# Shaping a nanobody against a DUF1877 domain-containing protein

An aspartate in a short loop offered a charged foothold on the target, a DUF1877 domain-containing protein. Nearby lay helices carrying glutamates and nonpolar side chains, and a second loop bearing a phenylalanine. The binder was a nanobody of 113 residues. All structures and binding outcomes described here came from computational prediction, not from experiment.

Target sequence: MTYEYFGAPDRATAARVPPLIDPTDTVERPTNSYVSIVKPETVSAMVLSLLGDTPPDATPPLELVVLHPAHAVMQLPPMLMDVLRNATEEELGAAAFIWSTFPDRRVPRDAYLLYRMLHDWTKFARDLHHAGHQLYCLMHS

Starting nanobody: QVQLQESGGGLVQAGGSLRLSCAASGNPRSFYNMGWYRQAPGKEREFVAAILWDGEAGYADSVKGRFTISRDNAKNTVYLQMNSLKPEDTAVYYCASSLIRYWGQGTQVTVSS

Computed backbone of the complex, before any changes:
Amino acid sequence: MTYEYFGAPDRATAARVPPLIDPTDTVERPTNSYVSIVKPETVSAMVLSLLGDTPPDATPPLELVVLHPAHAVMQLPPMLMDVLRNATEEELGAAAFIWSTFPDRRVPRDAYLLYRMLHDWTKFARDLHHAGHQLYCLMHS
Amino acid sequence: QVQLQESGGGLVQAGGSLRLSCAASGNPRSFYNMGWYRQAPGKEREFVAAILWDGEAGYADSVKGRFTISRDNAKNTVYLQMNSLKPEDTAVYYCASSLIRYWGQGTQVTVSS
Repeated sequence: MTYEYFGAPDRATAARVPPLIDPTDTVERPTNSYVSIVKPETVSAMVLSLLGDTPPDATPPLELVVLHPAHAVMQLPPMLMDVLRNATEEELGAAAFIWSTFPDRRVPRDAYLLYRMLHDWTKFARDLHHAGHQLYCLMHS
Repeated sequence: QVQLQESGGGLVQAGGSLRLSCAASGNPRSFYNMGWYRQAPGKEREFVAAILWDGEAGYADSVKGRFTISRDNAKNTVYLQMNSLKPEDTAVYYCASSLIRYWGQGTQVTVSS
């Protein structure tokens, strides 16, 4: 299962974003879109714990934006983008290595693949910030 | 202002054990993830073990099964129990918090044959 992460300027715009897997979709998407196998709860918990000094009980939950018959759109905590934008290359390497040592996280256990994923996330976060967008995730039900 | 102070290093024979401690003071938010790293002469610093605030721990493959990281949140202290020590475990061991943002001064561990 894959998850579509995307930027939108507001919740109303995010609510109208259709799934990427719809081959009839001719609607222009926001330019900031990212597909991952890592679910939004895992991204939020691990990035904030390792890079953001934020325990789970201090992390705002994901917020439901809209529930459609075949998919849902969730909003991730705004602080996640700030943490990613400010992370250094050395911190990404350390976080990736530590993340790879936790057996229960259902992601590639290869530290290099995790580093590349986190690096892509930092670029994505910077692109969203430049666009003035908030972070959302489309999930299939 | 975060301060980390390691203790418990020393000389030990192969097969022996040591317990390292890291006492932390300053901003409590900076202690939610803590870890141990080590550096042997002429080598890059390498990850040993990390522990999250909820007790979830991760280990480098080279120490898995021999080393145990734990924490005492009441004392703001993290421990590294090192068993079945080998000469290749010889290094300066550093405590870190907030991933790699804050470091202690290090404690020497020397394992003799």

Residues are numbered sequentially along each chain, without an antibody numbering scheme. Every mutation was in the nanobody, and each mutant was built on and compared with the template, the best design up to that point.

At the start, the nanobody's CDR1 lay along the target loop containing Asp53, CDR2 reached the target's Pro56 and Phe102, and framework residue Phe47 rested on the target's Phe97 and Ile98. In CDR3, Ser98 hydrogen-bonded to the target's Asp53, while Arg101 formed salt bridges with that aspartate and the target's Glu91.

## CDR3 and the helix carrying Glu91

The first mutant, I100V, shortened an isoleucine that lay against the target's Glu90, Glu91 and Ala94. It was predicted to bind far more weakly, and no reliable binding pose emerged. Valine is only one carbon smaller, which suggests that this contact depended on the full reach of isoleucine.

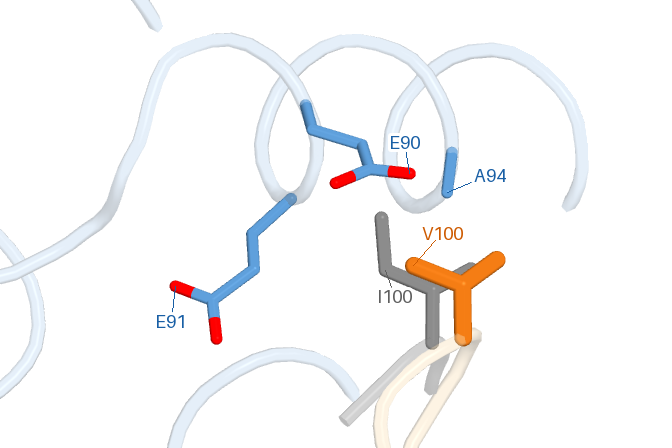
I100V beside target Glu90, Glu91 and Ala94, with the old side chain in gray, the new one in orange and target residues in blue. The close-ups each come from a single predicted structure, whose polar contacts are dashed; the description keeps to bonds found in a majority of the models.

R29Q and L99R were tried together. The nanobody's Arg29 only grazed the target's Asp53, whereas its Leu99 sat against the target's Glu91, Ala94 and Ala95. Predicted binding was much weaker, again without a dependable pose. A long, charged arginine may have fitted poorly against the alanines despite the nearby glutamate, but the two mutations could not be judged separately.

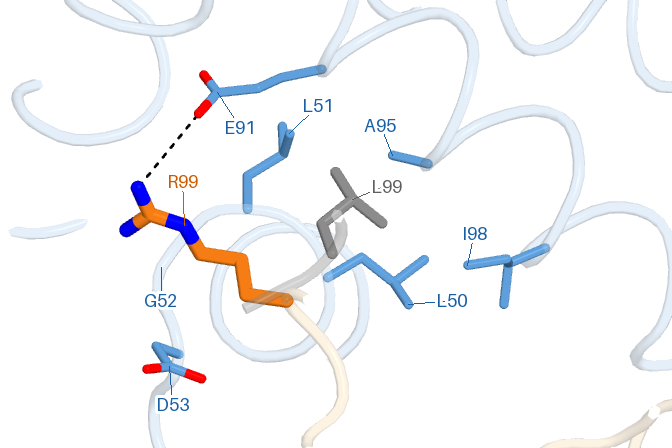
L99R with target residues including Leu50, Asp53, Glu91 and Ala95.

## Around the target's Asp53 loop

F31G and Y32N removed two aromatic rings from CDR1. Phe31 had no lasting contact with the target, and Tyr32 covered the target's Asp53, Thr54 and Pro55. This mutant was predicted to bind more tightly and became the template.

Gly31 remained out of contact, but Asn32 hydrogen-bonded to the target backbone at Leu48, Gly52 and Thr54 and leaned on the target's Ser49. The nanobody's Asn33 also gained a bond to the backbone of target Leu50, and its Leu52 reached target Ser49. A small amide plausibly suited the exposed backbone, although glycine's flexibility may have contributed too.

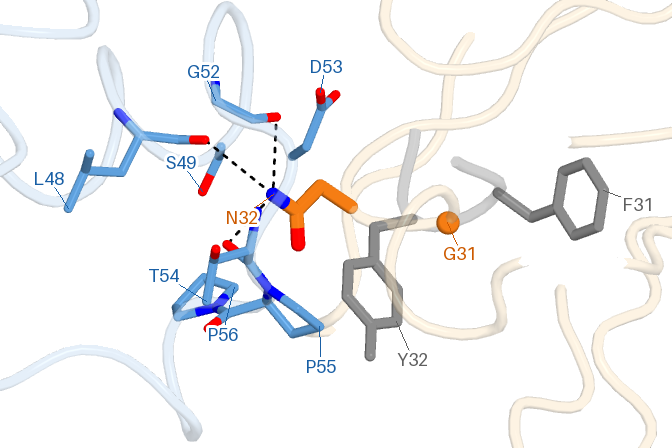
Y32N and F31G beside target Leu48, Ser49 and the stretch from Gly52 to Pro56.

The next mutant combined A50Y and L99M. The nanobody's Ala50 touched target Ile98, and its Leu99 now lay on target Leu50, Ala94 and Ala95. The pair was predicted to bind much more weakly and could not be placed with confidence. Tyrosine may have crowded a space that fitted alanine, or flexible methionine may have been a poor substitute for branched leucine.

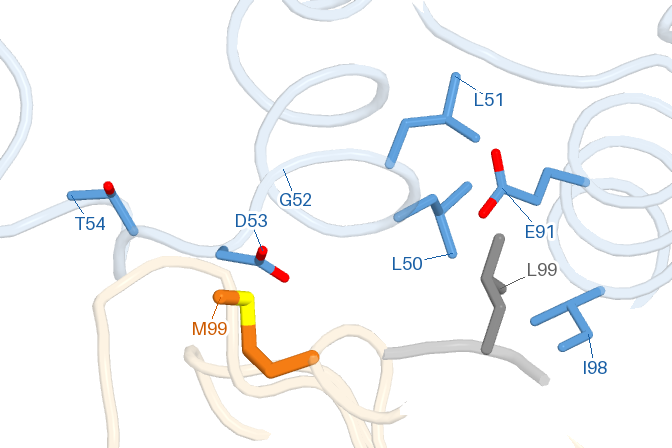
L99M, laid onto the earlier design's pose, near target residues including Leu50, Glu91 and Ile98.

S30L and N32R replaced a serine that had no regular target contact and the asparagine bonded to the target's backbone. Predicted binding was essentially unchanged, so the template was kept. Leu30 brushed the target's Pro56, while Arg32 lay across target Leu48, Ser49, Gly52 and Pro56. The broader contact may have compensated for the lost hydrogen bonds.

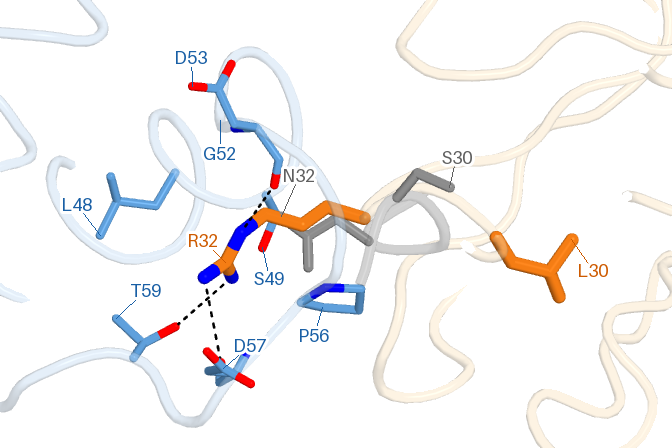
N32R and S30L near target Leu48, Ser49, Gly52 and Pro56.

## The surface from Phe102 to Ala94

L52H altered a CDR2 leucine that nestled against the target's Met46, Ser49 and Phe102. The mutant was predicted to bind far more weakly, with no trustworthy pose. A flat, polar imidazole was probably a poor match for the methionine and phenylalanine.

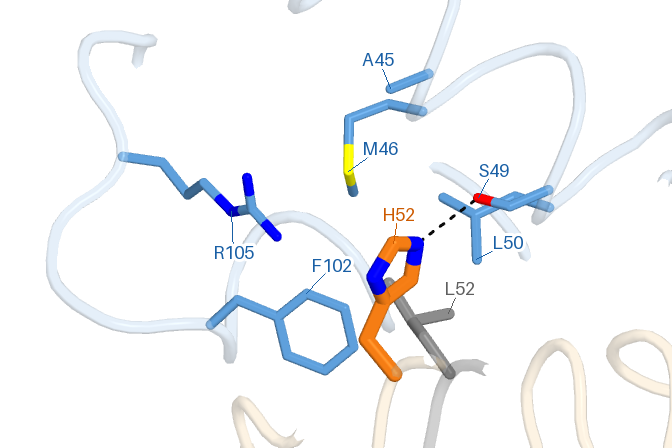
L52H among target residues including Met46, Ser49 and Phe102.

In CDR3, L99R was paired with I100P. Leu99 contacted the target's Leu50, Ala94 and Ala95, and Ile100 its Glu90 and Ala94. Much weaker binding was predicted, and the complex had no well-defined arrangement. Either mutation could have been responsible, since arginine brought charge to a nonpolar patch and proline both shortened the side chain and constrained the backbone.

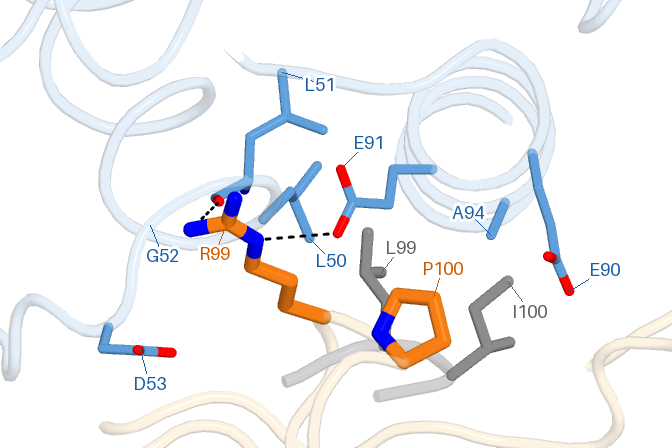
L99R and I100P near target residues including Leu50, Glu90, Glu91 and Ala94.

N32R was then combined with G58I. The nanobody's Asn32 held the backbone of the target loop, and its Gly58 just reached target Thr101 and Phe102. This mutant was predicted to bind far more weakly and gave no reliable pose. Because Arg32 had been tolerated alongside Leu30, suspicion fell on the branched isoleucine, though this pairing could not prove it.

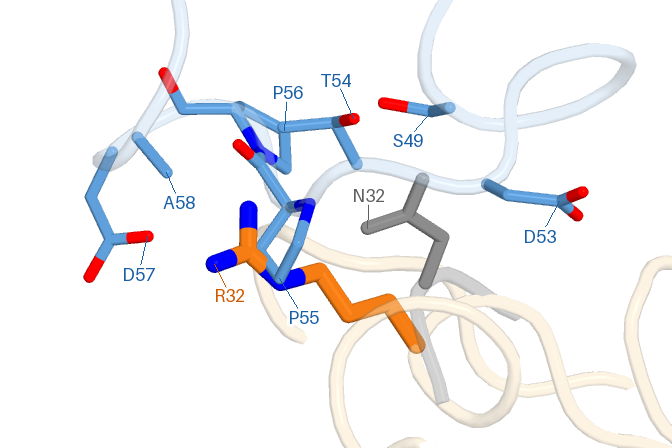
N32R, laid onto the earlier design's pose, beside target Ser49 and the stretch from Asp53 to Ala58.

N33F and E56L exchanged polar side chains for nonpolar ones. Asn33 hydrogen-bonded to the backbone of target Ser49 and Leu50, while Glu56 lay on target Phe102 and formed a salt bridge with target Arg105. The mutant was predicted to bind more tightly, and both mutations were carried forward.

Phe33 settled on the target's Leu50 and Ile98, with its backbone bonded to target Asp53, and Leu56 covered target Phe102 and Pro103. The nanobody's Ser98 also packed against Asp53, although its Asn32 lost the bond to target Gly52 and its Ala50 no longer packed on target Ile98. Burying nonpolar surface apparently outweighed these losses and that of the salt bridge, but each mutation's share was unknown.

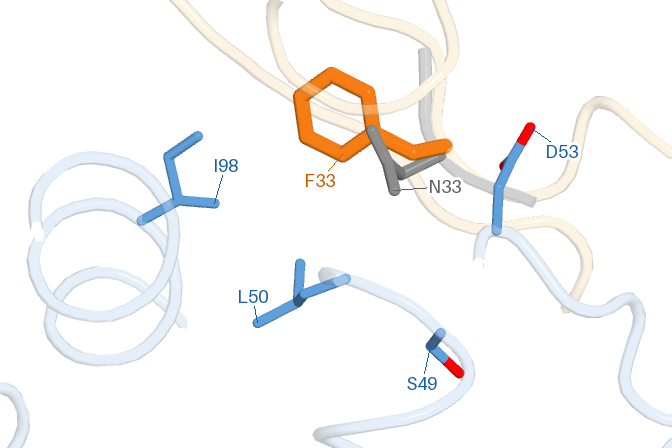
N33F with target Ser49, Leu50, Asp53 and Ile98.

## CDR2 and the two target loops

G58F placed a ring where the nanobody's glycine made only glancing contact with target Thr101 and Phe102. It was predicted to bind more weakly. Phe58 reached the target's Met46, Ile98 and Phe102, and the nanobody's Lys64 bonded to the backbone of target Thr101. However, its Leu52 lost target Phe102 and its Leu56 lost target Pro103, so the ring seemed to gain contacts at its neighbors' expense.

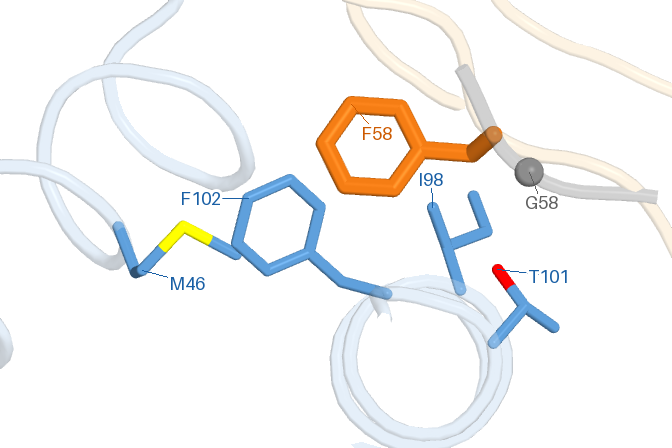
G58F against target Met46, Ile98, Thr101 and Phe102.

W53Y reduced the size of the aromatic side chain resting on the target's Pro56. Tighter binding was predicted, and this mutant became the template. Tyr53 kept the proline contact, while the nanobody's Asn32 gained a backbone-to-backbone hydrogen bond with target Asp53. Aromatic faces pack well on proline, and the smaller ring may have let CDR1 settle closer to the target loop.

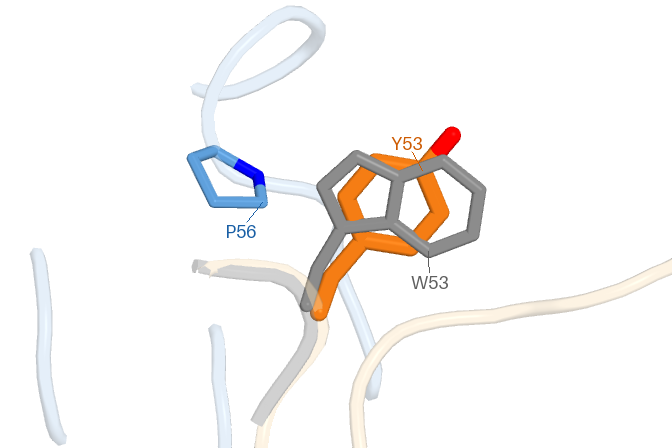
W53Y beside target Pro56.

G58N and Y59R changed adjacent CDR2 residues at the edge of the site. Gly58 skimmed the target's Thr101 and Phe102, and Tyr59 skimmed Thr101. The pair was predicted to bind much more weakly. Asn58 packed on both target residues and hydrogen-bonded to Thr101, whereas Arg59 found no stable partner. The nanobody's Asn32 traded its packing on target Ser49 for a hydrogen bond and lost its backbone-to-backbone bond with target Asp53. The new local bonds may have come with an unfavorable shift of the interface.

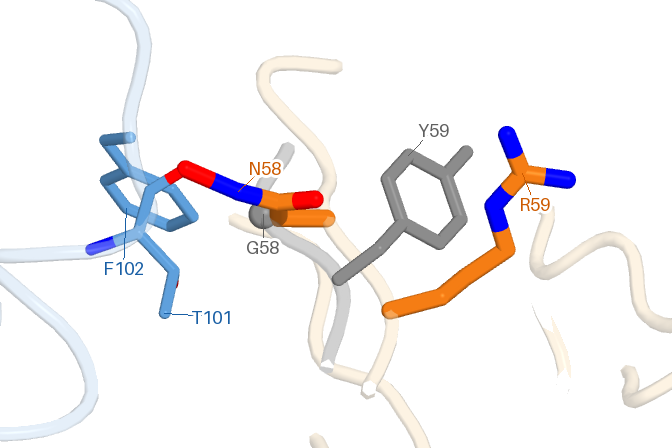
G58N and Y59R near target Thr101 and Phe102.

## The flanks of the interface

I100H replaced the CDR3 isoleucine lying on target Glu90, Glu91 and Ala94. The mutant was predicted to bind far more weakly. His100 retained only Glu90, and the backbone-to-backbone bond between the nanobody's Asn32 and target Asp53 disappeared. As with valine, the likely problem was shape: this spot seemed to reward a close aliphatic fit, despite the surrounding glutamates.

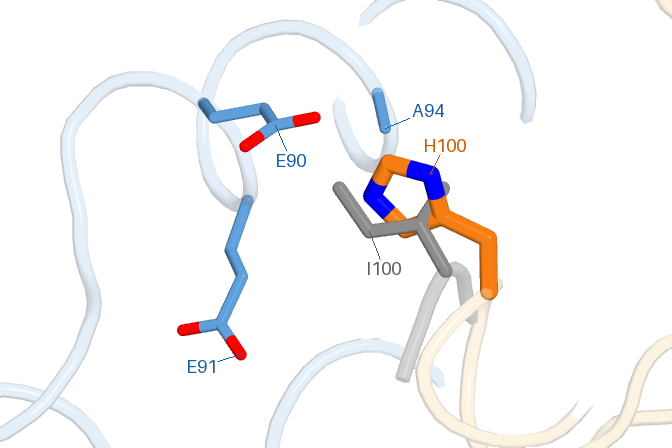
I100H with target Glu90, Glu91 and Ala94.

R29K exchanged one basic residue for another at a CDR1 position that no longer contacted the target consistently. Predicted binding stayed about the same, and the template retained arginine. Lys29 was equally free of the target, which probably explained the indifference.

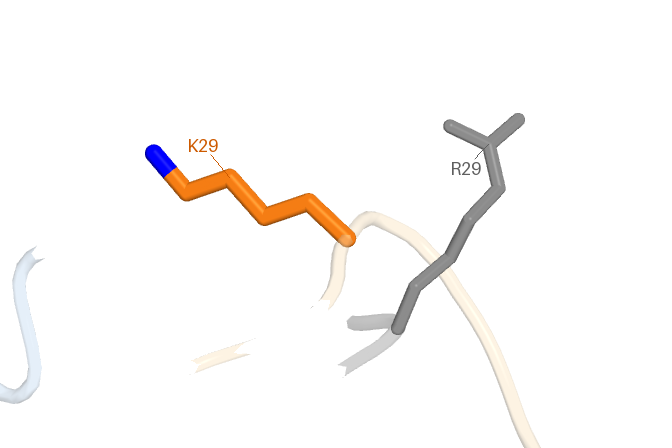
R29K, with no target residue close enough to be drawn.

## Around the target's Phe102 and Pro103

L52V and G58W shrank one CDR2 residue and enlarged another. Leu52 rested on target Ser49 and Phe102, and Gly58 lightly touched target Thr101 and Phe102. Far weaker binding was predicted, with no convincing pose. Valine may have fallen short of the target, while tryptophan may have crowded the interface as phenylalanine seemed to do.

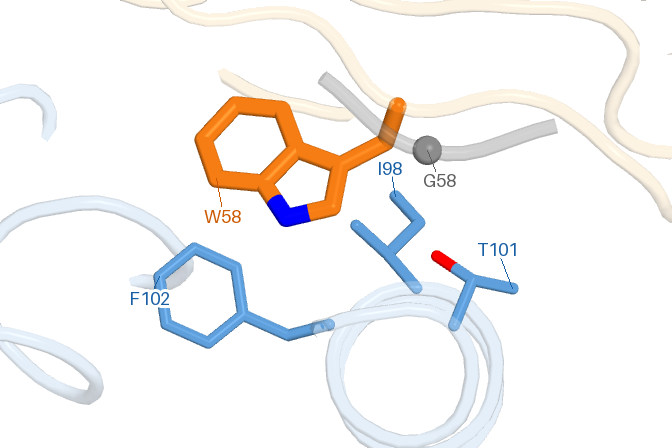
G58W near target Ile98, Thr101 and Phe102.

A57P changed a nanobody alanine that brushed target Thr101, Phe102 and Pro103. It was predicted to bind much more weakly. Pro57 still grazed the last two, the nanobody's Asn32 gained a bond to the backbone of target Ser49, and its Lys64 came near the similarly charged target Arg109. These changes hardly explained so large an effect; proline may have strained the CDR2 backbone.

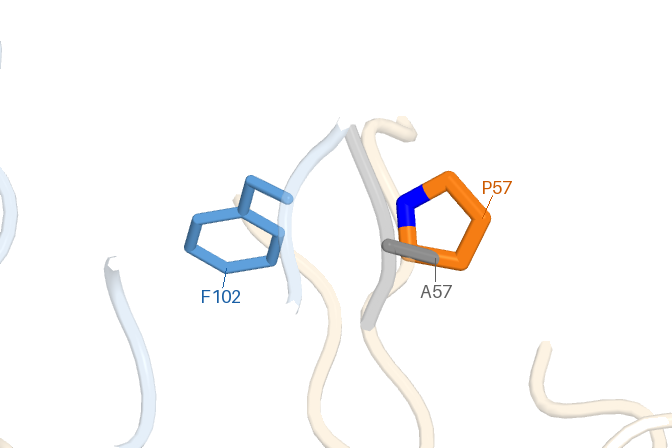
A57P beside target Phe102.

L56S put a small polar residue in place of the leucine covering target Phe102 and Pro103. This mutant was predicted to bind more weakly. Ser56 kept Phe102 and hydrogen-bonded to target Arg105, but lost Pro103. The nanobody's Asn32, Phe47 and Ala50 picked up contacts with target Pro56, Thr101 and Phe102, respectively, yet Asn32 lost its hold on target Asp53. Leucine thus appeared to help seat the nanobody as well as cover nonpolar surface.

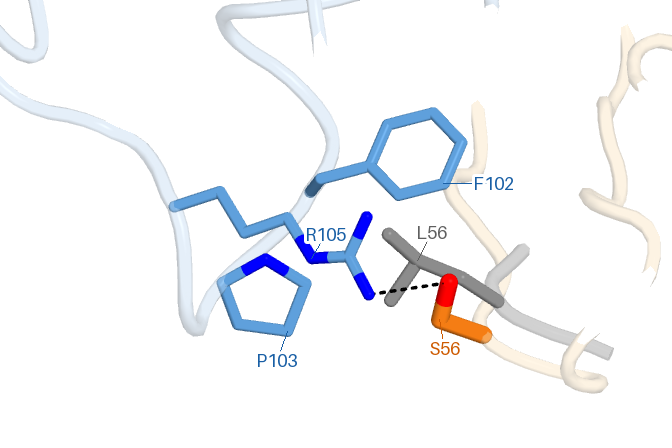
L56S with target Phe102, Pro103 and Arg105.

L56S was also combined with G31F, which restored the original phenylalanine. Gly31 lay at the fringe of target Asp53 and Pro55, and Leu56 on target Phe102 and Pro103. The prediction was again for weaker binding. Phe31 only skimmed target Pro56, Ser56 packed on Phe102 alone, and the nanobody's Asn32 again released target Asp53. New contacts from the nanobody's Arg29, Phe47 and Leu52 to target Pro55, Thr101 and Met46, respectively, evidently did not make up for the serine.

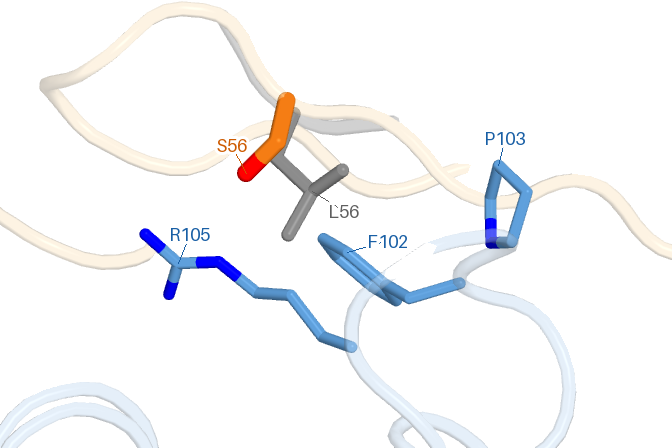
L56S, from the mutant also carrying G31F, near target Phe102, Pro103 and Arg105.

## What the target wants from a binder

The best design carried F31G, Y32N, N33F, W53Y and E56L. It was predicted to bind far more tightly than the starting nanobody, with a confidently modelled interface.

Final nanobody: QVQLQESGGGLVQAGGSLRLSCAASGNPRSGNFMGWYRQAPGKEREFVAAILYDGLAGYADSVKGRFTISRDNAKNTVYLQMNSLKPEDTAVYYCASSLIRYWGQGTQVTVSS

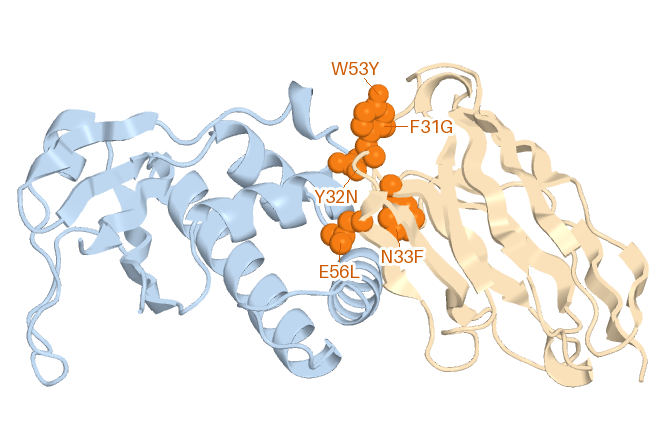
The final complex, with the target in pale blue, the nanobody in pale orange and side chains that differ from the start as orange spheres.

The predictions favored hydrogen bonding along the target's Asp53 loop, supplied by the nanobody's Asn32, the backbone of Phe33 and Ser98. The nanobody's Arg101 added a salt bridge to target Glu91, though neither it nor Ser98 was varied.

Elsewhere they favored closely fitted nonpolar side chains. The nanobody's Phe33 covered target Leu50 and Ile98, beside its unchanged Phe47 on target Phe97 and Ile98. Its Leu52 and Leu56 shared target Phe102, and its Tyr53 did better than tryptophan on target Pro56. Along the target helix from Glu90 to Ala95, no mutant improved on the nanobody's Leu99 and Ile100, although position 99 was only changed in pairs.

The predictions disfavored valine or histidine at nanobody position 100, histidine at 52, serine at 56 and proline at 57. Position 58 appeared best left as glycine, since every mutant with a side chain there was predicted to bind more weakly, even when it made new contacts.